The target is Cystatin-B from Neopterygii.

Target sequence: MSMMCGGISAPLDADEDIQKMCDNVKPHAEEKAGKKYDVFTAKTYTTQIVSGTNYFIKIHVGGDDHVHLRVYKKLPCHGGGLELSGMQHSKSLQDPIAYF

Starting minibinder sequence: GRERERERERQRRMFEFFLVVLREQVREIAELQRRGNPRLAESLKESLRNFHRNMAAELTFFREEVDREFEEEMRLVQ

Folding the sequences together gives this model.
Amino acid sequence: MSMMCGGISAPLDADEDIQKMCDNVKPHAEEKAGKKYDVFTAKTYTTQIVSGTNYFIKIHVGGDDHVHLRVYKKLPCHGGGLELSGMQHSKSLQDPIAYF
Amino acid sequence: GRERERERERQRRMFEFFLVVLREQVREIAELQRRGNPRLAESLKESLRNFHRNMAAELTFFREEVDREFEEEMRLVQ
């Protein structure tokens, strides 16, 4: 039985709420990348509702380098919280945020 | 038939799931509106509309209920 998913939203510029989300999952992103990030600035994001919400977020990590994160925010009835569920490396500012 | 009845039961469970997601997401959207983050609230409203569209297409036995409940809940975050 497949999970029903909504489509992704149009991109928006990141704000303080999105940056806080990114900061929360930063240690897990560093673990996946095998390195520490001195710069970890959210640029843009999209949203997708599946049960909770997937956030696809473009993060500037220094120089011209970016990563894309998929962060899943669980519904309160499932205990809440954030999970880093996917990560793409070596992205540019111009690479579109796409579903992954 | 028996297969049609099984499909209706499967869809009823999926409709119950839809209601849980809808109500929880609407509560989050309302909180974002209250805290003064209308841009994120609008993004989530767009994503919730997409979710509704997919569920209405899949839950043919419950299409009217899906649409009615969606409209009712979205009025809370107009």

All structures and outcomes here are computed predictions, not laboratory measurements.

What happens when the binder takes Phe17Leu/Leu40Asn, one mutation in helix 1 and one in helix 2?

Result: The modelled interface deteriorates sharply, and the starting design remains the incumbent, the best so far. Binder Phe17 rests against target Ser51, and binder Leu40 against target Tyr45. Polar asparagine may be a poor partner for that aromatic ring, but the candidate cannot be placed reliably, so its contacts are unknown.

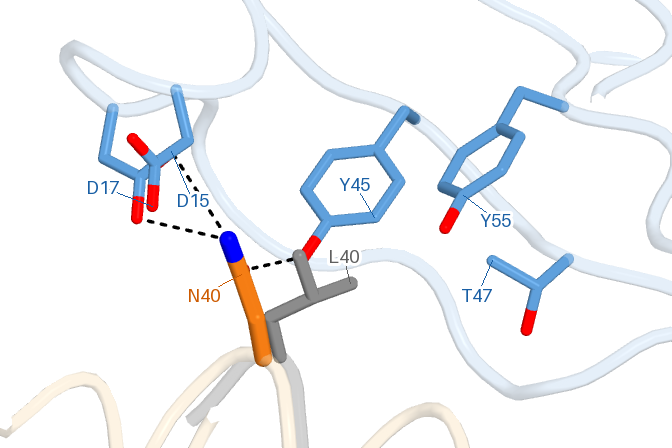
Leu40Asn, with the old side chain in gray, the new in orange, and target residues including Tyr45, Thr47 and Tyr55 in blue. In every panel, a dashed line is a polar contact in that particular model; the discussion ignores those that don't recur across predictions.

How does Leu40Phe/Asn54Leu, which makes helix 2 more hydrophobic, compare?

Result: It brings a large deterioration, with no dependable binding geometry. Leucine lacks the amide through which binder Asn54 hydrogen-bonds to the backbone of target Cys5, and phenylalanine may be too bulky beside target Tyr45. Either mutation could be responsible.

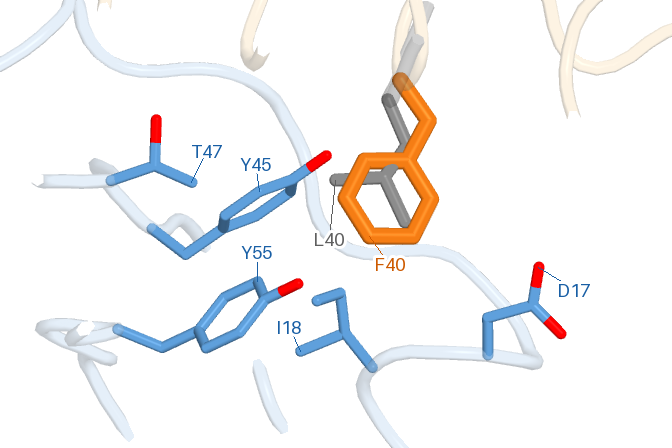
Leu40Phe near target Ile18, Tyr45 and Tyr55.

What about Ser47Asn/Leu59Tyr, in helix 2 and a loop respectively?

Result: The modelled interface deteriorates severely, leaving the binder's position uncertain. Binder Ser47 hydrogen-bonds to the side chain and backbone of target Thr47 while nestling against that strand from Thr47 to Ile49. Asparagine may not fit so close a space. Binder Leu59 has no consistent partner, making its mutation the less obvious suspect.

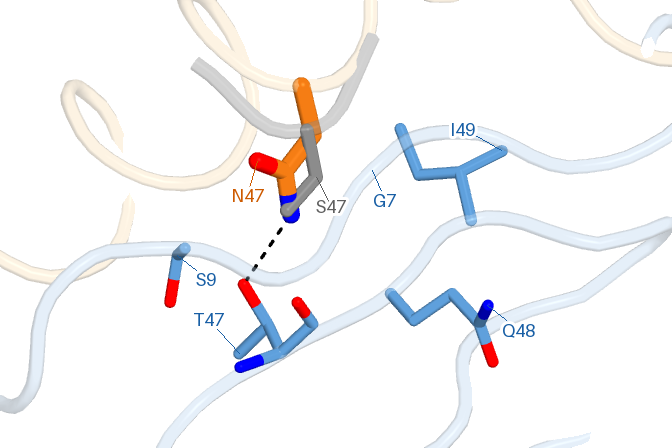
Ser47Asn beside target Thr47, Gln48 and Ile49.

Suppose two asparagines become other polar residues, as in Asn37His/Asn50Gln?

Result: Deterioration is again large, and no trustworthy arrangement emerges. In the incumbent, loop residue Asn37 hydrogen-bonds to target Asp15 and Asp17, while Asn50 in helix 2 lies over target Gly6 and Gly7, bonding to the latter's backbone. Hydrogen bonds depend on distance and angle, so polarity alone may not preserve them.

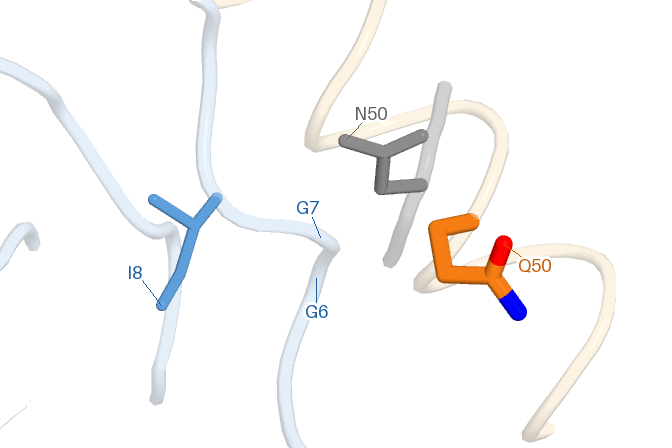
Asn50Gln with target Gly6, Gly7 and Ile8.

What does Leu48Val/Asn50Trp do, shrinking one helix 2 side chain and enlarging another?

Result: The modelled interface deteriorates greatly, and the new contacts cannot be read with confidence. Valine may fall short of target Ile49, which binder Leu48 touches. Tryptophan, meanwhile, replaces a compact amide bonded to the backbone of target Gly7 with a ring system that may find no room there.

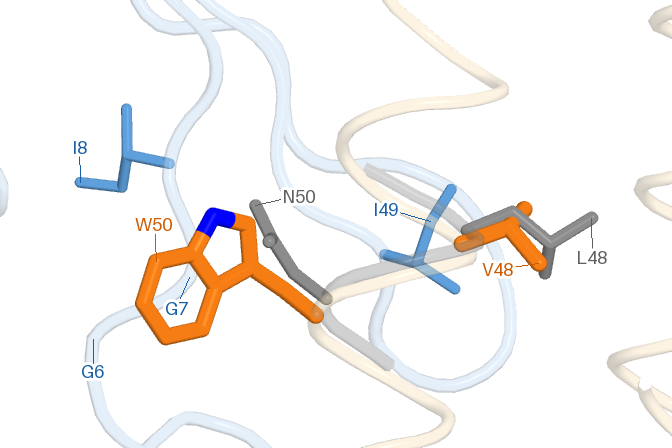
Leu48Val/Asn50Trp with target Gly6, Gly7, Ile8 and Ile49.

How does an exchange of hydrophobic residues in helix 2, Leu40Phe/Phe51Met, fare?

Result: A steep deterioration follows, without a reliable placement. Binder Leu40 ordinarily meets target Tyr45, and binder Phe51 meets target Ile49. Since both replacements are nonpolar too, shape probably matters in at least one of these spots.

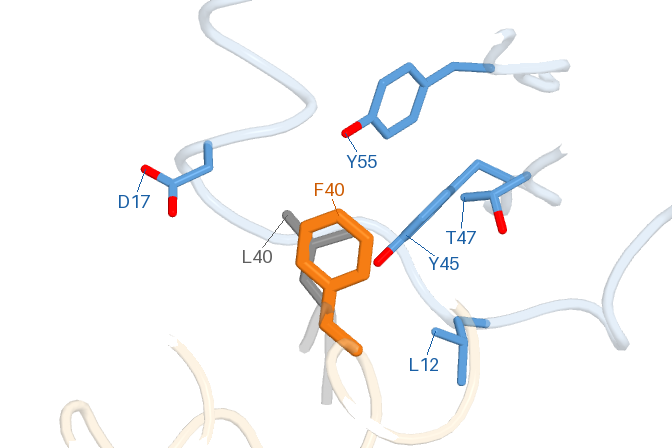
Leu40Phe among target Leu12, Tyr45 and Tyr55.

What follows from Val20Ile/Ser43Ala, a small mutation in each helix?

Result: The modelled interface deteriorates markedly. Binder residue 20 only grazes target Cys77 in either form. Binder Ala43 keeps a backbone hydrogen bond to target Thr47 and now touches target Leu12, but the serine hydroxyl's bonds to target Ser9 and Thr47 are gone. Binder Ser47 also loses touch with target Gln48. The missing hydroxyl is the likelier cause.

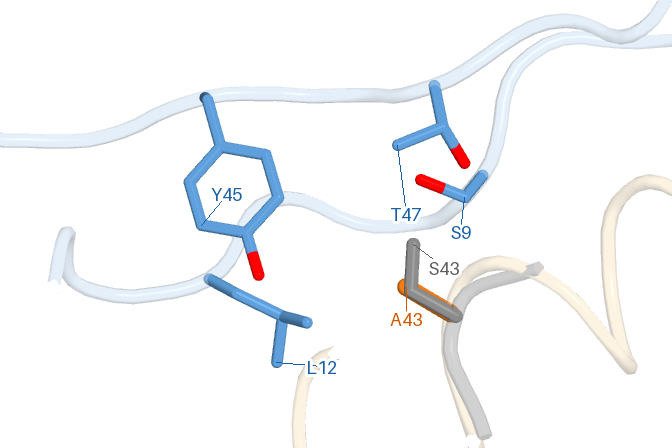
Ser43Ala with target Ser9, Leu12 and Thr47.

And Arg39Lys/Glu46Ser, both in helix 2?

Result: Here too the deterioration is large. Binder Arg39 merely brushes target Leu12 and Asp13, and lysine still brushes Leu12. Binder Glu46, however, lies against target Ser9 and hydrogen-bonds to the backbone of Ala10, whereas serine holds no lasting contact, presumably because it is too short.

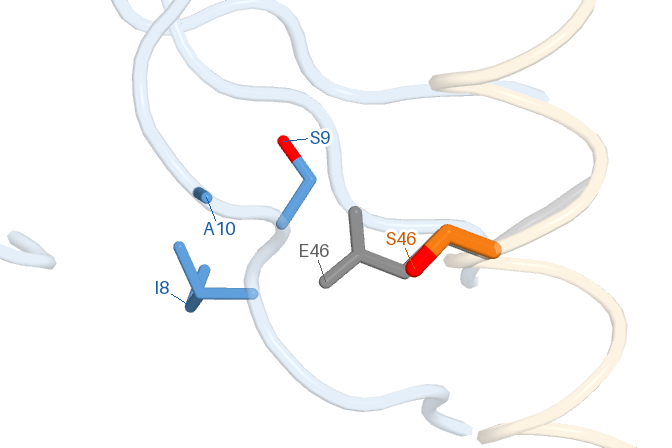
Glu46Ser beside target Ile8, Ser9 and Ala10.

Where does Gln25Ser/Glu46Leu, spanning both helices, take the design?

Result: The modelled interface deteriorates heavily, and the complex is too uncertain to interpret. Binder Gln25 normally touches target Ile49 and Leu75 and hydrogen-bonds to target Thr53 and the Ser51 backbone. Serine is unlikely to span those partners, and a leucine side chain cannot reproduce glutamate's bond to target Ala10.

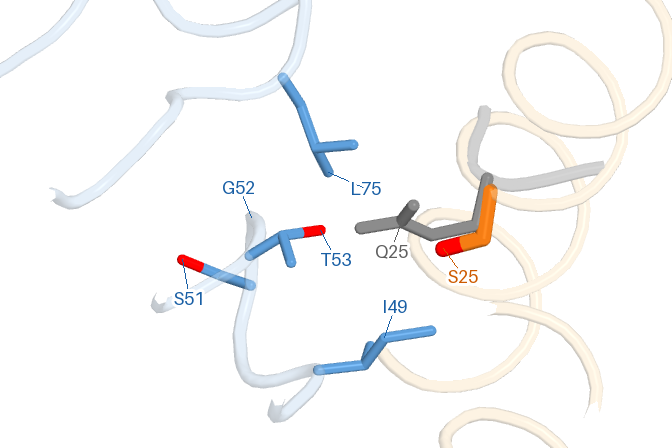
Gln25Ser with target Ile49, Ser51, Thr53 and Leu75.

What is the effect of Leu40Met/Phe51Asp in helix 2?

Result: This candidate's interface deteriorates drastically, with no credible placement. Aspartate puts a charge where binder Phe51 covers hydrophobic target Ile49, and burying a charge is usually costly. Flexible methionine may also suit target Tyr45 less well than leucine does.

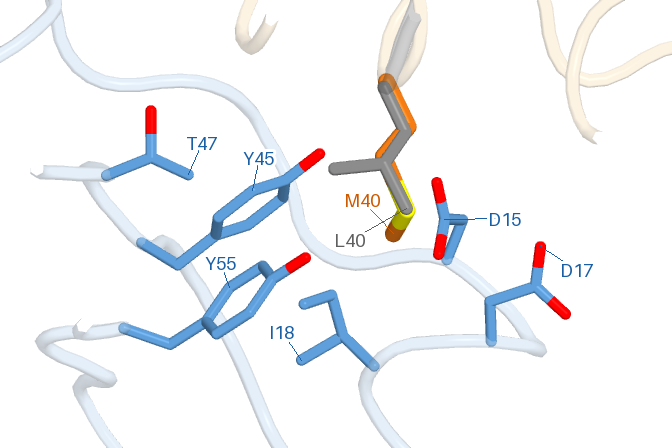
Leu40Met near target Tyr45, Thr47 and Tyr55.

How does helix 1 respond to Phe17His/Arg35Asn?

Result: The modelled interface improves, and this candidate becomes the incumbent. Binder His17 only skims target Val50 and Ser51, where phenylalanine pressed on Ser51, and binder Asn35 gives up arginine's salt bridge to target Asp17. Elsewhere, binder Asn50 gains a hydrogen bond to the backbone of target Ile8. With both mutated positions losing contact, the gain has no simple explanation.

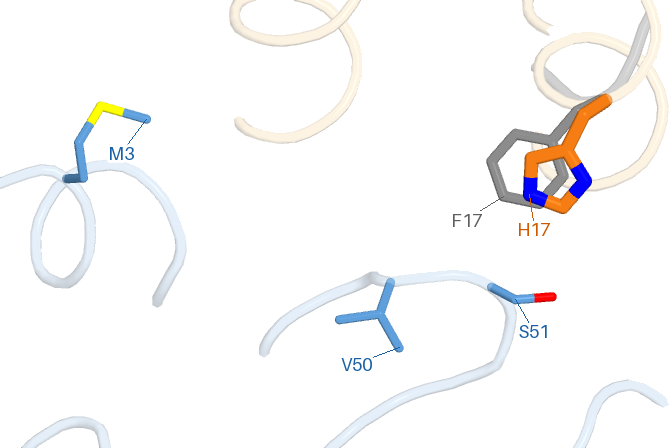
Phe17His with target Met3, Val50 and Ser51.

What if Glu24Arg/Leu40Phe is added, reversing a charge in helix 1 and placing a ring in helix 2?

Result: The modelled interface deteriorates sharply, and the binder finds no convincing position. Binder Glu24 leans on target Leu75 and Cys77, a fit that the longer arginine may disturb. Phenylalanine in place of the leucine facing target Tyr45 has now accompanied three large setbacks, which casts suspicion on it without isolating it.

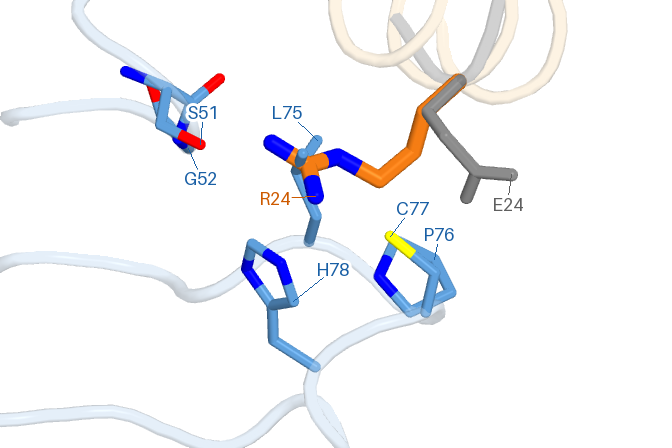
Glu24Arg, overlaid on the incumbent's pose, near target Leu75, Pro76 and Cys77.

What comes of Leu44Met/Glu46Asp, two conservative mutations in helix 2?

Result: They cause a major deterioration and leave the geometry unresolved. Methionine changes the shape presented by binder Leu44 to target Thr47. Aspartate keeps glutamate's charge but is one carbon shorter, so it may miss the backbone of target Ala10.

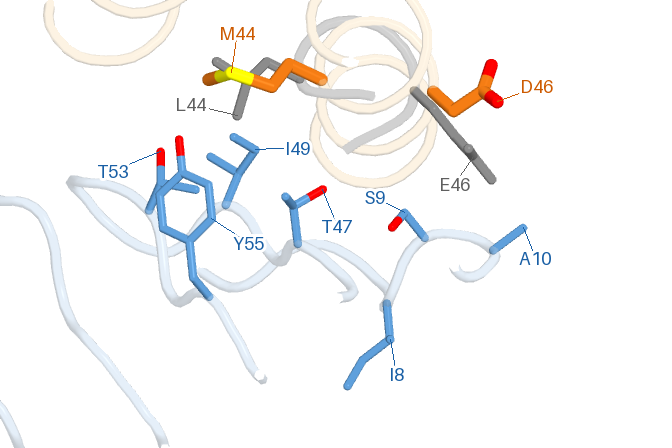
Leu44Met/Glu46Asp with target Ser9, Ala10, Thr47 and Ile49.

What does His17Phe, a reversion in helix 1, do alone?

Result: The modelled interface deteriorates, so His17 stays. Phenylalanine settles against target Met4 and Ser51, making fuller contact than histidine, yet fares worse. This comparison isolates a preference for histidine, perhaps because a smaller, more polar ring suits the edge of the target's Ser51 loop.

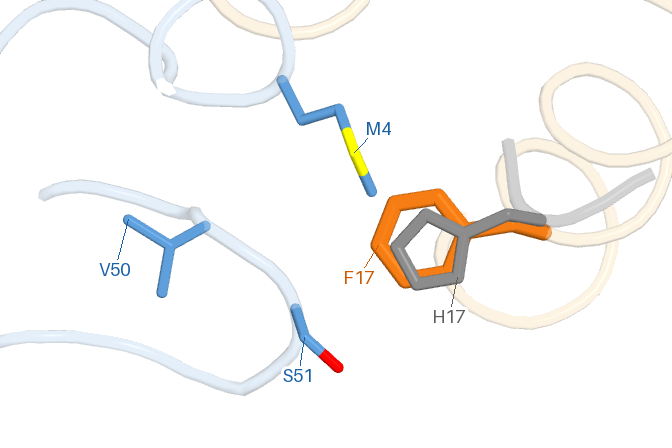
His17Phe beside target Met4, Val50 and Ser51.

How about Pro38Arg, at the start of helix 2?

Result: A large deterioration follows. Neither residue holds a contact with the target, and binder Leu40 even gains one with target Tyr55, so contacts do not explain it. Proline often sits well at the beginning of a helix and may help set the binder's shape.

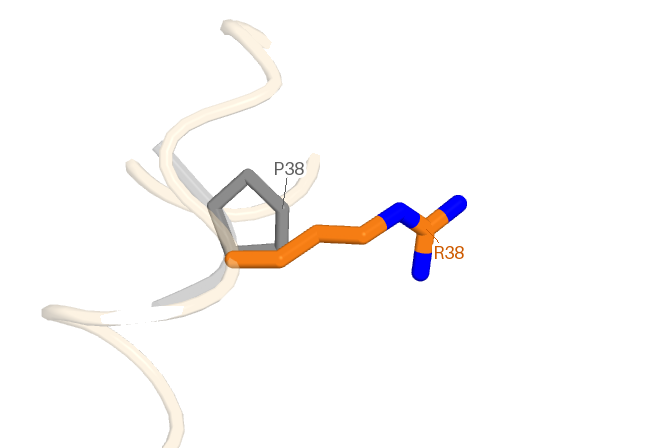
Pro38Arg, with no target residue near enough to draw.

What happens when Ser47Ala removes a hydroxyl from helix 2?

Result: The modelled interface deteriorates. Alanine still fits against target Thr47, Gln48 and Ile49, but serine's hydrogen bonds to Thr47 vanish, as does the bond from binder Asn50 to target Ile8. The hydroxyl appears to supply something that small size alone cannot.

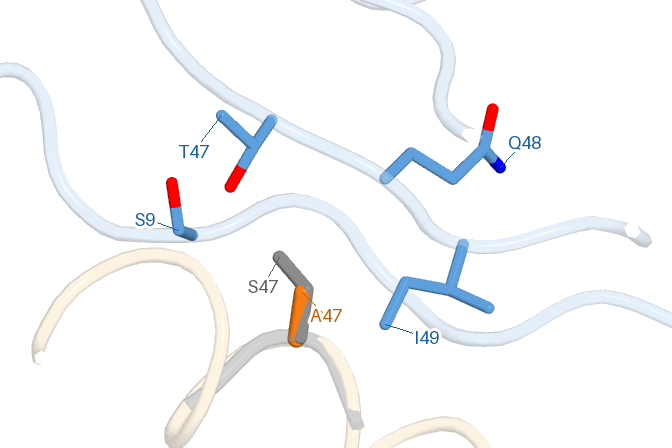
Ser47Ala with target Ser9, Thr47, Gln48 and Ile49.

And its neighbour in the helix, with Leu48Phe?

Result: This time the deterioration is severe. Both side chains touch target Ile49. Binder His17 gains contact with target Met4 and a hydrogen bond to Ser51, and binder Val21 reaches target Leu75. However, binder Gln25 and Asn50 lose their bonds to the target backbone at Ser51 and Ile8 respectively. The larger ring may shift the helices out of their preferred alignment.

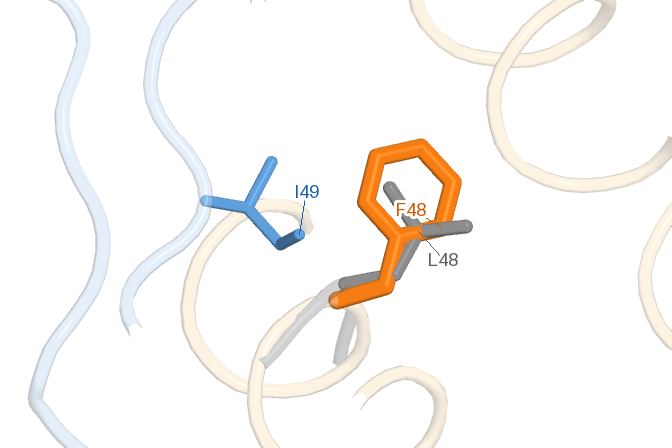
Leu48Phe beside target Ile49.

What does Met55Phe do, farther along helix 2?

Result: The modelled interface improves, and Phe55 is carried forward. Neither side chain steadily touches the target, and binder Asn50 loses its contact with target Gly6 and its bond to Ile8, so that bond is evidently dispensable. Contacts do not account for the gain, though firmer packing within the binder is one possibility.

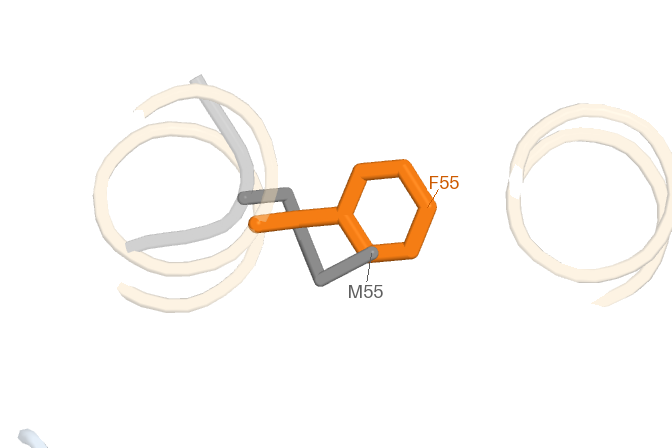
Met55Phe, with no target residue within drawing range.

How does Asn35Arg/Asn54Ala fare, restoring arginine in helix 1 and trimming a side chain in helix 2?

Result: With this pair the modelled interface improves, and both mutations are kept. Binder Arg35 regains the salt bridge to target Asp17, where asparagine had no steady partner. Binder Asn54 by now only grazes target Gly6, and alanine lightly touches Met4 and Cys5 instead. Binder Asn50 returns to target Gly6, and binder Glu58 meets target Met4. The salt bridge and the small, helix-friendly alanine could each contribute.

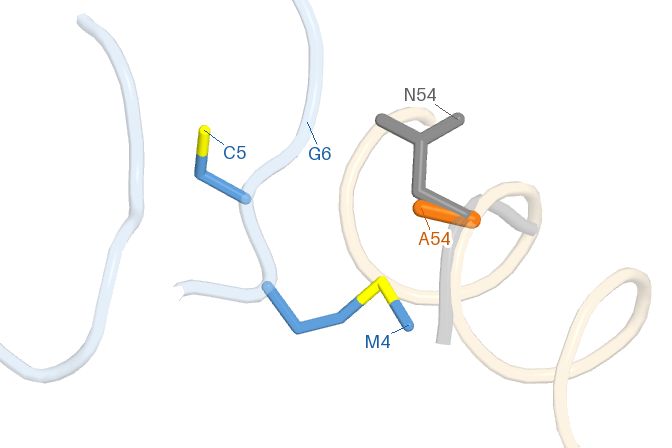
Asn54Ala with target Met4, Cys5 and Gly6.

That candidate is the best overall. It differs from the start by Phe17His/Asn54Ala/Met55Phe, and its modelled interface is greatly improved and confidently predicted.

Final sequence: GRERERERERQRRMFEHFLVVLREQVREIAELQRRGNPRLAESLKESLRNFHRAFAAELTFFREEVDREFEEEMRLVQ

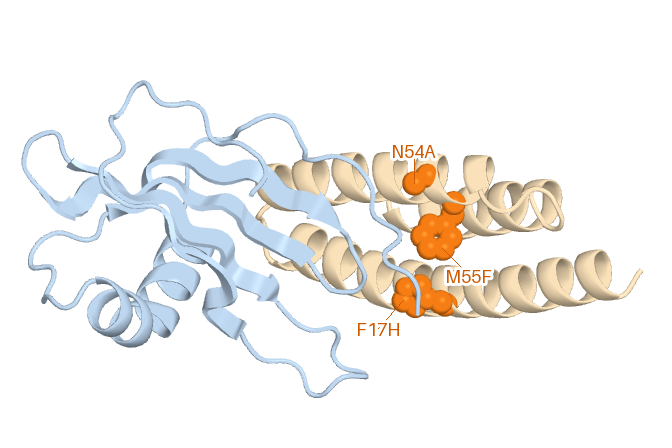
The final complex, with the target pale blue, the binder pale orange, and side chains that differ from the start as orange spheres.

The predictions favor a binder that covers the target's Tyr45 to Ile49 stretch with closely sized hydrophobic side chains: binder Leu40 on Tyr45, Leu44 on Thr47, and Leu48 and Phe51 on Ile49. Among them, the small hydroxyls of binder Ser43 and Ser47 bond to target Thr47.

Around this core, they favor polar side chains of suitable reach. Binder Gln25 bonds to target Ser51 and Thr53, binder Asn37 to target Asp15 and Asp17, and binder Glu46 and Asn50 to the target backbone at Ala10 and Gly7. Binder Glu28 and Arg35 form salt bridges with target Lys73 and Asp17. In the final design, binder Met14, Phe55 and Glu58 all gather on target Met4. Histidine is preferred over phenylalanine at binder position 17, and proline over arginine at 38.

The predictions argue against an aromatic ring at binder position 48 and against removing the hydroxyl at 47. More tentatively, because the mutations come in pairs, they discourage replacing binder Leu40, Ser43, Glu46, Asn50 or Phe51. On this target, they reward precise fit and preserved hydrogen bonds more than added contact.